Minibinder design against an Acidobacteriota SRPBCC domain protein

The binder covers a patch of helix, strand and loop on an SRPBCC domain-containing protein from Acidobacteriota. The patch mixes nonpolar side chains with charged ones, most of them acidic. All structures and outcomes described here are predictions from a structural model, and none has been verified by experiment.

Target sequence: MDESRHLGAAERDLLITRAFLAPRERVLAAWLDPAQLAQWWGPKDCHAAIQEFEPEAGGPWRFVLHGPDGAGRPGECRFVEMDVPERIVFDHLSHPPFRATVELETADGDTRLSLRLRFPDAAAREAARSLQADHEQAFDRLAALLAEG

Starting binder, 72 residues: SRKAELERSIERLLAKVEARIEAEAGTASEKRIYDLQELKLILKYLAGRVARTKNPAKMRAKVDRVEAKLNQ

This is the structural model for those sequences.
């Protein structure tokens, strides 16, 4: 019996759910194409430079976020699972560490996306609560990218 | 080899799905075209990974599912 999984699942998670007015193929392409990913990844007013991007189990994903203060903030991830077109799992290895699960579902020709960020414990989740807003902002940018279409 | 056979299967199916999209452009429903384009995306993704896959059997299963959907 895995008590940590049972006792702490919801307390360790941040959940973001979005609907996009675009077919799942276009939403998924925006994740898998580093030129597109660079246009929407990160909180508002940030720009991503994608340095390494191998979207397959075990593959690296490295980037730098350039914010309005001019500083470059490196990010390091690793893909854990790629079940295209339904599911992407990756570990965020830099601070703060977490596992992200992205699930994509077609809904009447459009897309519903669920993002679950799972942290090591509840304290880590609370310390990183602002990441929910950061990812909501990234998804706003993704929606704008998809609308340009 | 198993990888070479996978590559050939993926190339064949890519050609088939691309031809189907072209033939049905302007007559098929928007949903039908999007479904075909999704199959194309899956095949292109697999084509980029076949040389390095550590699990060719799992990849074969995915290719077979795409083929089944294309033949529906």
């Amino acid at each position: 019996m895995d008590e940590s999984r049972h006792l702490g699942a919801a307390e360790r998670d941040l959940l973001i759910t979005r609907a996009f007015l675009a077919p799942r193929e276009r939403v998924l392409a925006a994740w898998l194409d580093p030129a597109q990913l660079a246009q929407w990844w990160g909180p508002k007013d940030c720009h991503a430079a994608i340095q390494e991007f191998e979207p397959e189990a075990g593959g690296p994903w490295r980037f730098v976020l350039h914010g309005p203060d001019g500083a470059g903030r490196p990010g390091e991830c690793r893909f854990v699972e790629m079940d295209v077109p339904e599911r992407i799992v990756f570990d965020h290895l830099s601070h703060p560490p977490f596992r992200a699960t992205v699930e994509l579902e077609t809904a009447d020709g459009d897309t519903r996306l669920s993002l679950r960020l799972r942290f090591p414990d509840a304290a880590a989740r609370e310390a990183a609560r602002s990441l929910q807003a950061d990812h909501e902002q990234a998804f706003d940018r993704l929606a704008a990218l998809l609308a340009e279409g | 080899s198993r990888k070479a056979e996978l590559e050939r299967s993926i190339e064949r199916l890519l050609a088939k799905v691309e031809a189907r999209i072209e033939a049905e452009a302007g007559t098929a429903s928007e949903k039908r075209i999007y479904d075909l384009q999704e199959l194309k995306l899956i095949l292109k993704y697999l084509a980029g990974r076949v040389a390095r896959t550590k699990n060719p059997a799992k990849m074969r299963a995915k290719v077979d599912r795409v083929e089944a959907k294309l033949n529906q």

The binder lays its second helix across the patch, with one further contact from its third helix. Each trial alters the template, meaning the best design so far, and is compared with it.

Trial 1. The changes are Ile42→Trp, Arg52→Lys and Lys62→Asn. In the template, Ile42 rests on target Pro85, Arg52 forms salt bridges with target Glu54 and Glu56, and Lys62 hydrogen-bonds to the backbone of target Val84. Together the changes are predicted to render the binder far less potent at binding the target, and they are dropped. The model finds no reliable placement for the variant. Tryptophan may be too bulky beside Pro85, and asparagine too short to reach Val84, but the effects cannot be separated.

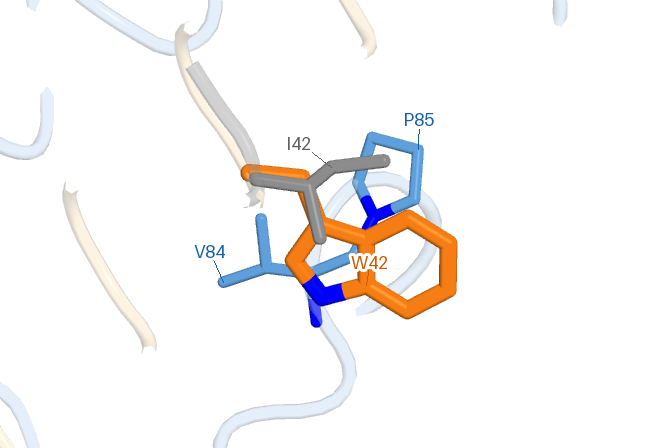
Ile42→Trp laid onto the template's pose near target Val84 and Pro85, with the old side chain gray, the new one orange and target residues blue. Only one of the repeated predictions is pictured each time, with dashes for its possible hydrogen bonds; the description keeps to bonds found in a majority of the models.

Trial 2. Tyr34→Phe, Gln37→Asn and Glu38→Arg are made together. Tyr34 lies against target Pro23 and Gln37 against target Glu25, while Glu38 pairs with target Arg24 and touches Pro85. The thing to know about this set is that it greatly weakens the predicted interaction, so it is not kept. No dependable pose emerges. A plausible cause is that Arg38 puts a positive charge opposite Arg24, though the other two changes may contribute.

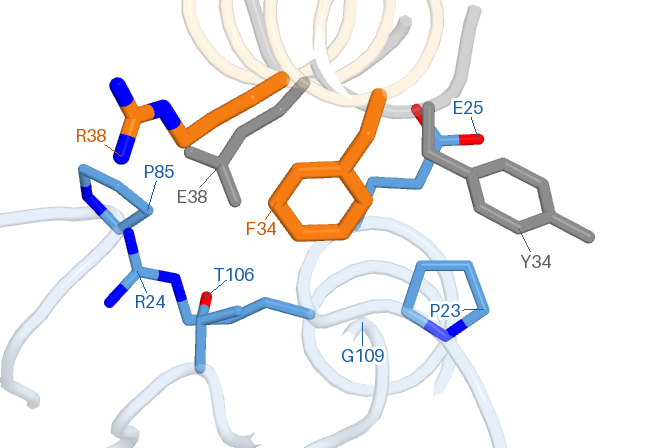
Glu38→Arg and Tyr34→Phe, with target Pro23, Arg24, Glu25 and Pro85 among the residues drawn.

Trial 3. Arg52→His replaces the arginine that bridges to target Glu54 and Glu56. As a result, predicted affinity holds about level, and the template stays. His52 only grazes Glu56, while binder Tyr45 gains a contact with target Pro55. The lost salt bridges appear dispensable, perhaps because water competes for charges at the edge of an interface.

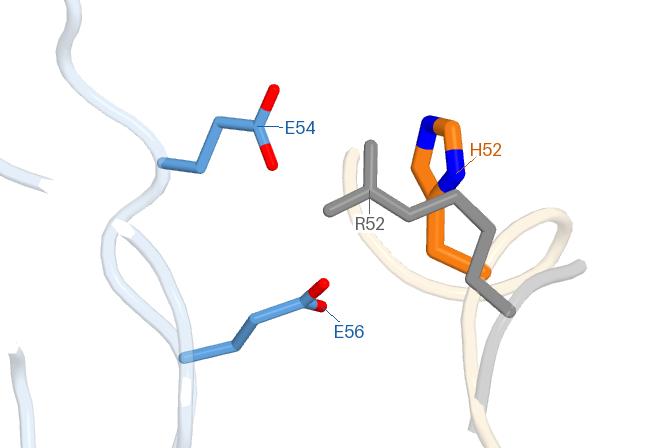
Arg52→His beside target Glu54 and Glu56.

Trial 4. Glu38→Asp shortens the partner of target Arg24, and Leu41→Arg replaces a side chain that sits against target Glu25 and Leu28. In the computed evaluation, the pair hurts binding badly and is discarded. The variant cannot be placed with confidence. Aspartate may fall short of Arg24, and arginine brings a charge to a partly nonpolar spot; either could be responsible.

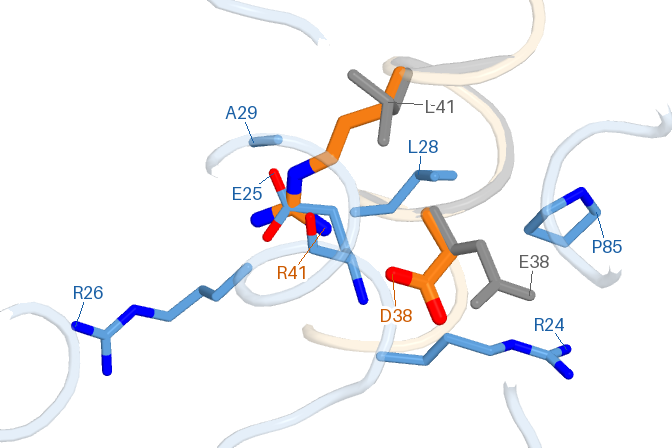
Leu41→Arg and Glu38→Asp laid onto the template's pose, near target Arg24, Glu25, Leu28, Ala29 and Pro85.

Trial 5. Glu30→Arg reverses a charge in the second helix, at a position with no lasting target contact. Per the model, this probably enhances recognition of the target by a large margin, and the variant becomes the template. Arg30 makes no lasting contact either, so the contacts do not explain the gain. Longer-range attraction to the acidic target, or an effect on the binder's own helix, is possible.

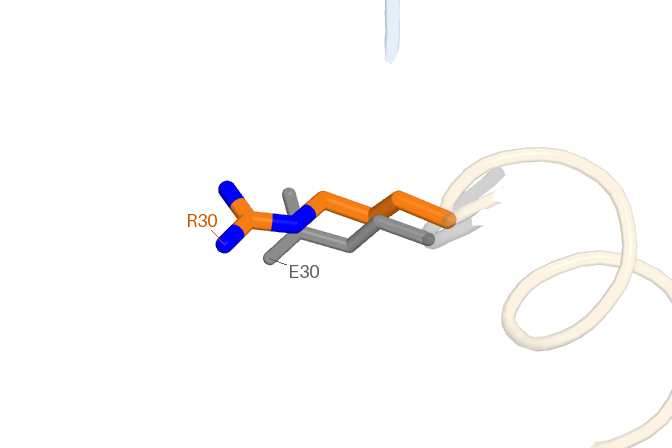
Glu30→Arg, with no target residue close enough to draw.

Trial 6. Ile42→Val trims the side chain on target Pro85, and Asn55→Asp alters a binder loop residue that does not engage the target. The pair renders the binder more potent in the prediction, and both changes join Arg30 in the template. Val42 touches target Val84 as well as Pro85, Asp55 stays out of contact, and binder Arg49 loses its packing against target Pro55. The smaller valine may let the helix settle more snugly, but neither change is tested alone.

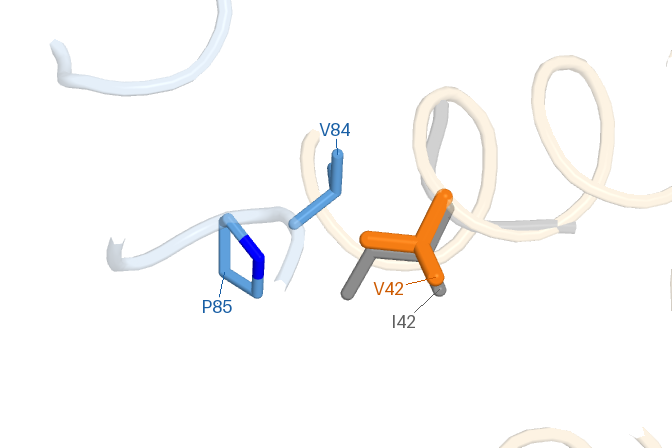
Ile42→Val against target Val84 and Pro85.

Trial 7. Gly48→Lys adds a long, positive side chain in the second helix, where the glycine has no regular target contact. The thing to know about this change is that it leaves the predicted interaction essentially alone, and it is not adopted. Lys48 finds no steady partner, although binder Arg49 now packs against target Pro55 and hydrogen-bonds to its backbone. Extra positive charge is apparently not enough in itself.

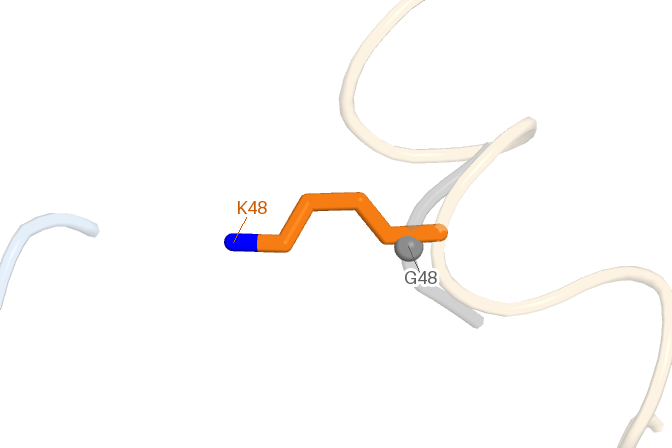
Gly48→Lys, with no target residue within drawing range.

Trial 8. Leu41→Ile swaps in an isomer of the leucine, which in the current template touches target Glu25, Leu28 and Ala29. As a result, predicted affinity decreases sharply, and Leu41 stays. Ile41 keeps Glu25 and Leu28 but misses Ala29. Isoleucine branches closer to the backbone than leucine does, which suggests that this spot depends on shape as well as hydrophobicity.

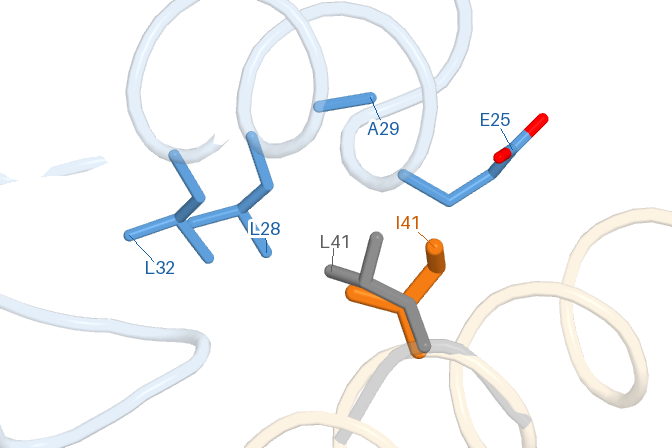
Leu41→Ile facing target Glu25, Leu28, Ala29 and Leu32.

Trial 9. Leu41→Phe enlarges the residue on target Glu25, Leu28 and Ala29, while Ala51→Gly removes a methyl group that makes no stable target contact. When evaluated computationally, the pair hurts binding, and the template is unchanged. Phe41 keeps the leucine's partners and adds target Leu32 and Val84. Binder Arg49 regains target Pro55, but binder Gln37 loses Glu25 and Tyr45 no longer packs against Pro55. The ring may displace its neighbors, or glycine may loosen the helix.

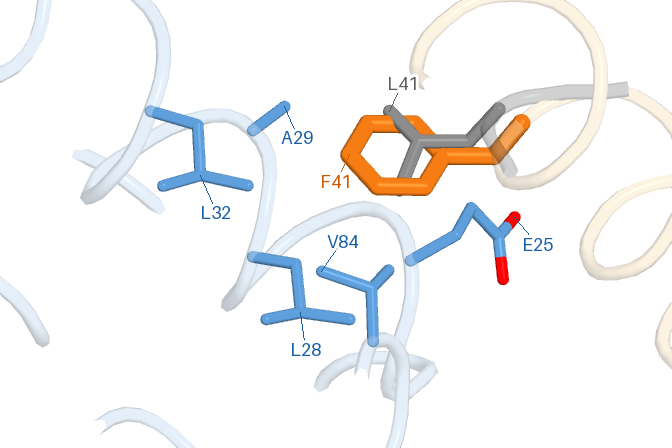
Leu41→Phe among target Glu25, Leu28, Ala29, Leu32 and Val84.

Trial 10. The changes are Tyr34→Asn, Glu38→Leu and Tyr45→Leu. Tyr34 touches target Pro23 and Gly109, and Glu38 engages target Arg24 and Pro85. Tyr45 covers target Pro55, Met82 and Val84 and hydrogen-bonds to the Pro55 backbone. Per the model, the set probably impairs recognition severely, and it is left behind. No credible pose is found. Two aromatic rings and the groups needed for a hydrogen bond and a salt bridge go at once, so no single loss can be blamed.

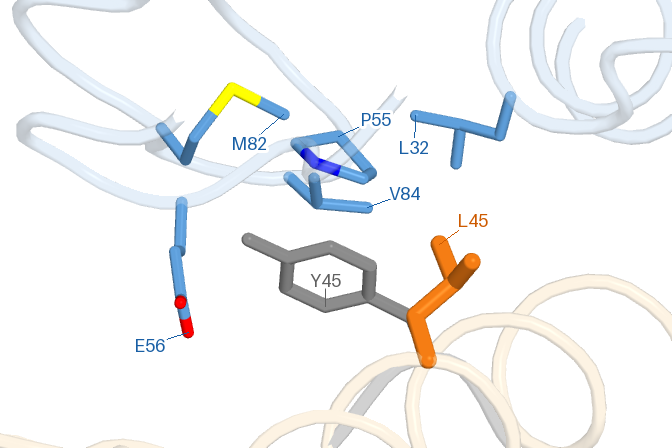
Tyr45→Leu laid onto the template's pose, near target Leu32, Pro55, Glu56, Met82 and Val84.

Trial 11. Glu7→Ala removes a negative charge from the first helix, where it has no sustained target contact. This is predicted to render the binder neither more nor less potent, and Glu7 is retained. Ala7 is likewise off the interface, and binder Arg49 picks up target Pro55. That contact comes and goes without tracking the outcome, so it probably matters little.

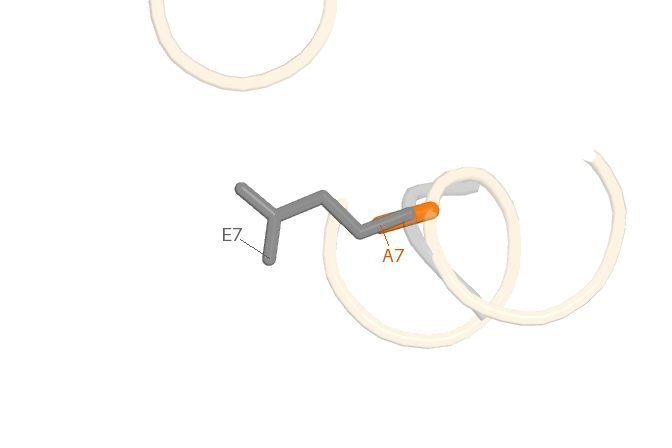
Glu7→Ala, with no target residue near enough to show.

Trial 12. Glu38→Ala and Arg52→Met remove the salt bridges to target Arg24 and Glu54 respectively; Glu38 also touches Pro85. The thing to know about the pair is that it strongly weakens the modelled interaction, and it is set aside. The binder shifts on the target: Ala38 lies against target Glu25 and Arg26, and Met52 has no steady partner. Binder Tyr34 moves from Pro23 to Arg26, binder Asp35 pairs with Arg26, and binder Leu39 takes over Glu25 from Gln37 and Leu41. Since position 52 tolerates histidine in trial 3, the loss of Glu38 is the likelier cause.

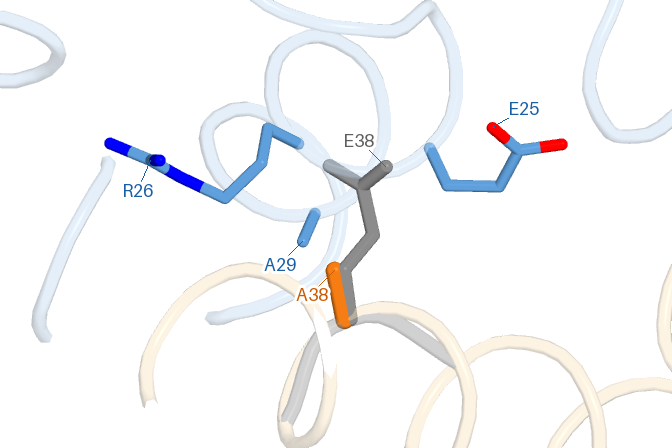
Glu38→Ala with the old binder laid onto the new pose, near target Glu25, Arg26 and Ala29.

Trial 13. Glu11→Ala neutralizes another first-helix glutamate that has no persistent target contact. As a result, expected affinity holds roughly steady, and the change is not carried forward. Ala11 stays clear of the target, and binder Arg49 again touches target Pro55. With trial 11, this suggests that the gain at position 30 is not simply a matter of net charge.

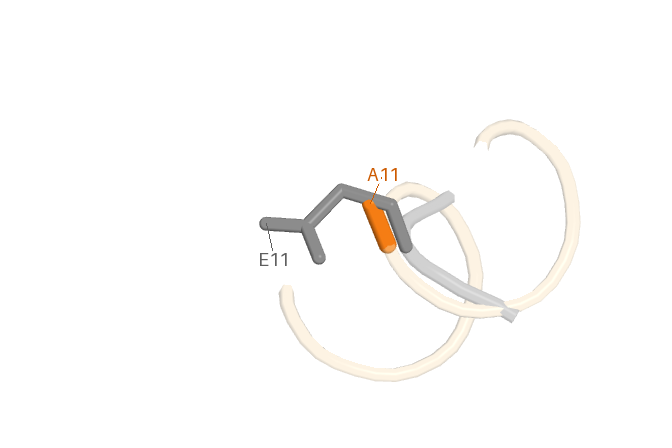
Glu11→Ala, too far from the target for any of its residues to be drawn.

Trial 14. Glu38→Gln takes the charge off the residue on target Arg24 and Pro85, and Leu41→Ile reshapes the one on target Glu25, Leu28 and Ala29. Evaluated in the model, the combination hurts binding heavily and is not kept. The pose becomes uncertain. Ile41 is already costly alone but still gives a defined pose, so losing the charge opposite Arg24 probably adds to the damage.

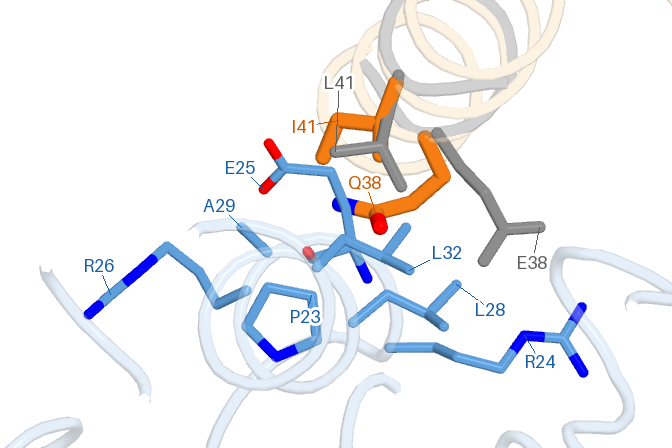
Glu38→Gln and Leu41→Ile laid onto the template's pose, near target Arg24, Glu25, Leu28 and Ala29.

Trial 15. Glu38→Val, made alone, puts a small nonpolar side chain in place of the glutamate that pairs with target Arg24 and touches Pro85. Per the model, this probably impairs recognition greatly, and Glu38 remains. The binder has no well-defined position on the target. This trial isolates position 38 and supports the inference that a carboxylate long enough to reach Arg24 anchors the helix.

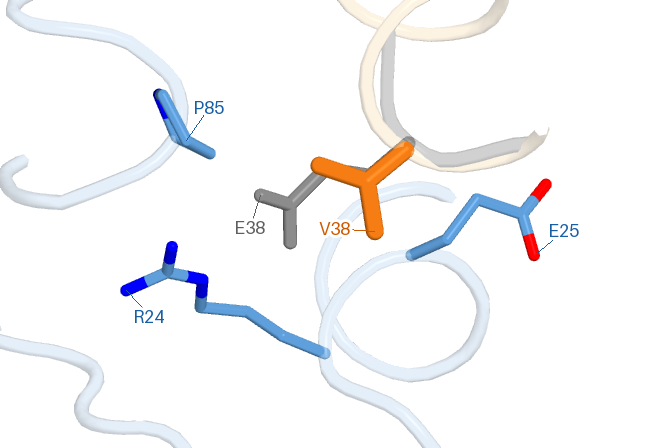
Glu38→Val laid onto the template's pose, near target Arg24, Glu25 and Pro85.

Trial 16. Leu41→Val shortens the side chain that meets target Glu25, Leu28 and Ala29. This is predicted to render the binder less potent, and the template keeps its leucine. Like isoleucine, Val41 touches Glu25 and Leu28 but not Ala29, again suggesting that early branching fits poorly. Binder Glu38, Tyr45 and Arg49 gain contacts with target Glu25, Leu32 and Pro55 respectively. These may be why valine costs less than isoleucine.

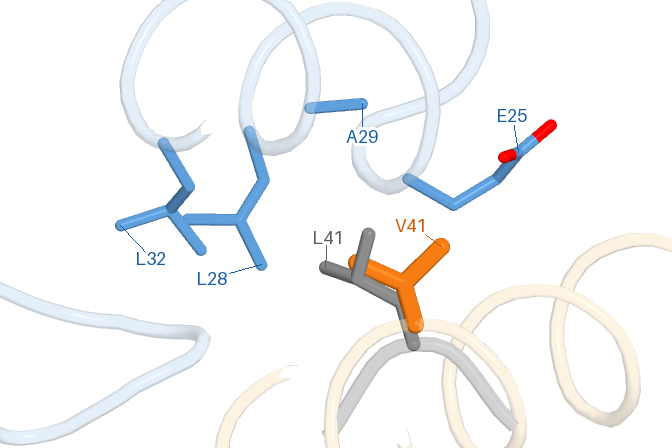
Leu41→Val facing target Glu25, Leu28, Ala29 and Leu32.

Trial 17. The changes are Gln37→Tyr, Lys40→Arg and Arg65→Glu. Gln37 lies against target Glu25, while Lys40 in the second helix and Arg65 in the third have no lasting target contact. The thing to know about this set is that it strengthens the predicted interaction, and all three enter the template. Tyr37 also lies against Glu25, and Arg40 and Glu65 remain without target partners. The ring may offer a broader, stiffer packing surface, but the credit cannot be assigned to one change.

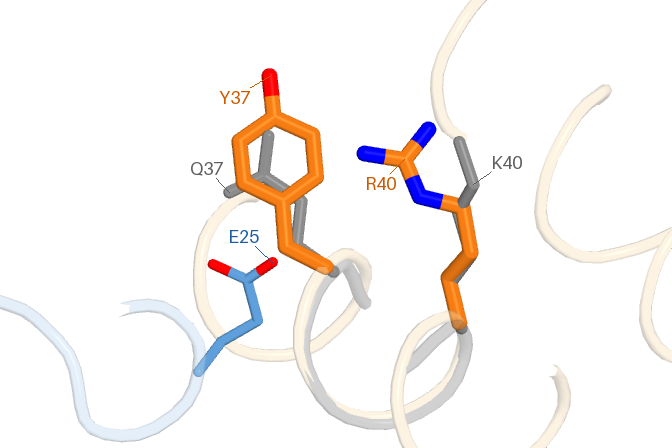
Gln37→Tyr and Lys40→Arg near target Glu25.

The best design overall comes from trial 17 and carries Glu30→Arg, Gln37→Tyr, Lys40→Arg, Ile42→Val, Asn55→Asp and Arg65→Glu. It is predicted to bind far better than the starting design, with a confidently modelled interface.

Final sequence: SRKAELERSIERLLAKVEARIEAEAGTASRKRIYDLYELRLVLKYLAGRVARTKDPAKMRAKVDEVEAKLNQ

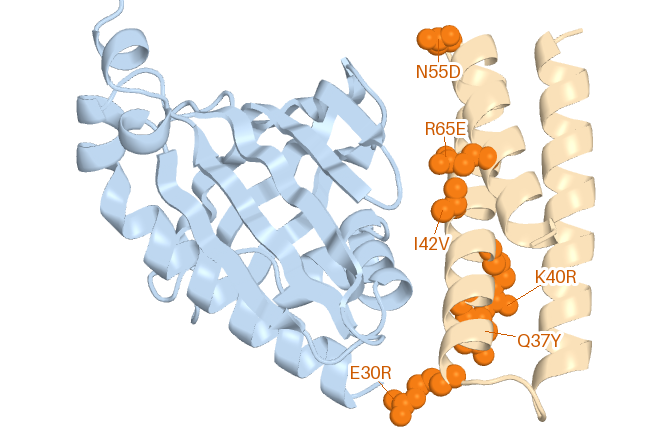
The final complex, with the target pale blue, the binder pale orange and the side chains that differ from the start as orange spheres.

The predictions favor a helix held by glutamate at binder position 38, paired with target Arg24, and leucine at 41, fitted against target Glu25, Leu28 and Ala29. Every variant that replaces either one fares worse. The predictions disfavor shortening, neutralizing or reversing the acid at 38, and they disfavor early-branching side chains at 41. Arginine and phenylalanine at 41 also lose, though only alongside other changes.

Around this core, the favored design has tyrosines at 34 on target Pro23, at 37 on Glu25, and at 45 on Pro55, Met82 and Val84. A compact valine at 42 fits against target Val84 and Pro85, and binder Lys62 reaches target Asp83 and the Val84 backbone. None of these positions is tested alone, so their individual weight is uncertain.

Binder Arg49 and Arg52 meet the acidic edge formed by target Glu54 and Glu56, although position 52 also accepts histidine. Away from the direct contacts, the predictions strongly favor arginine over glutamate at 30, while making positions 7, 11 or 48 more positive brings no clear benefit.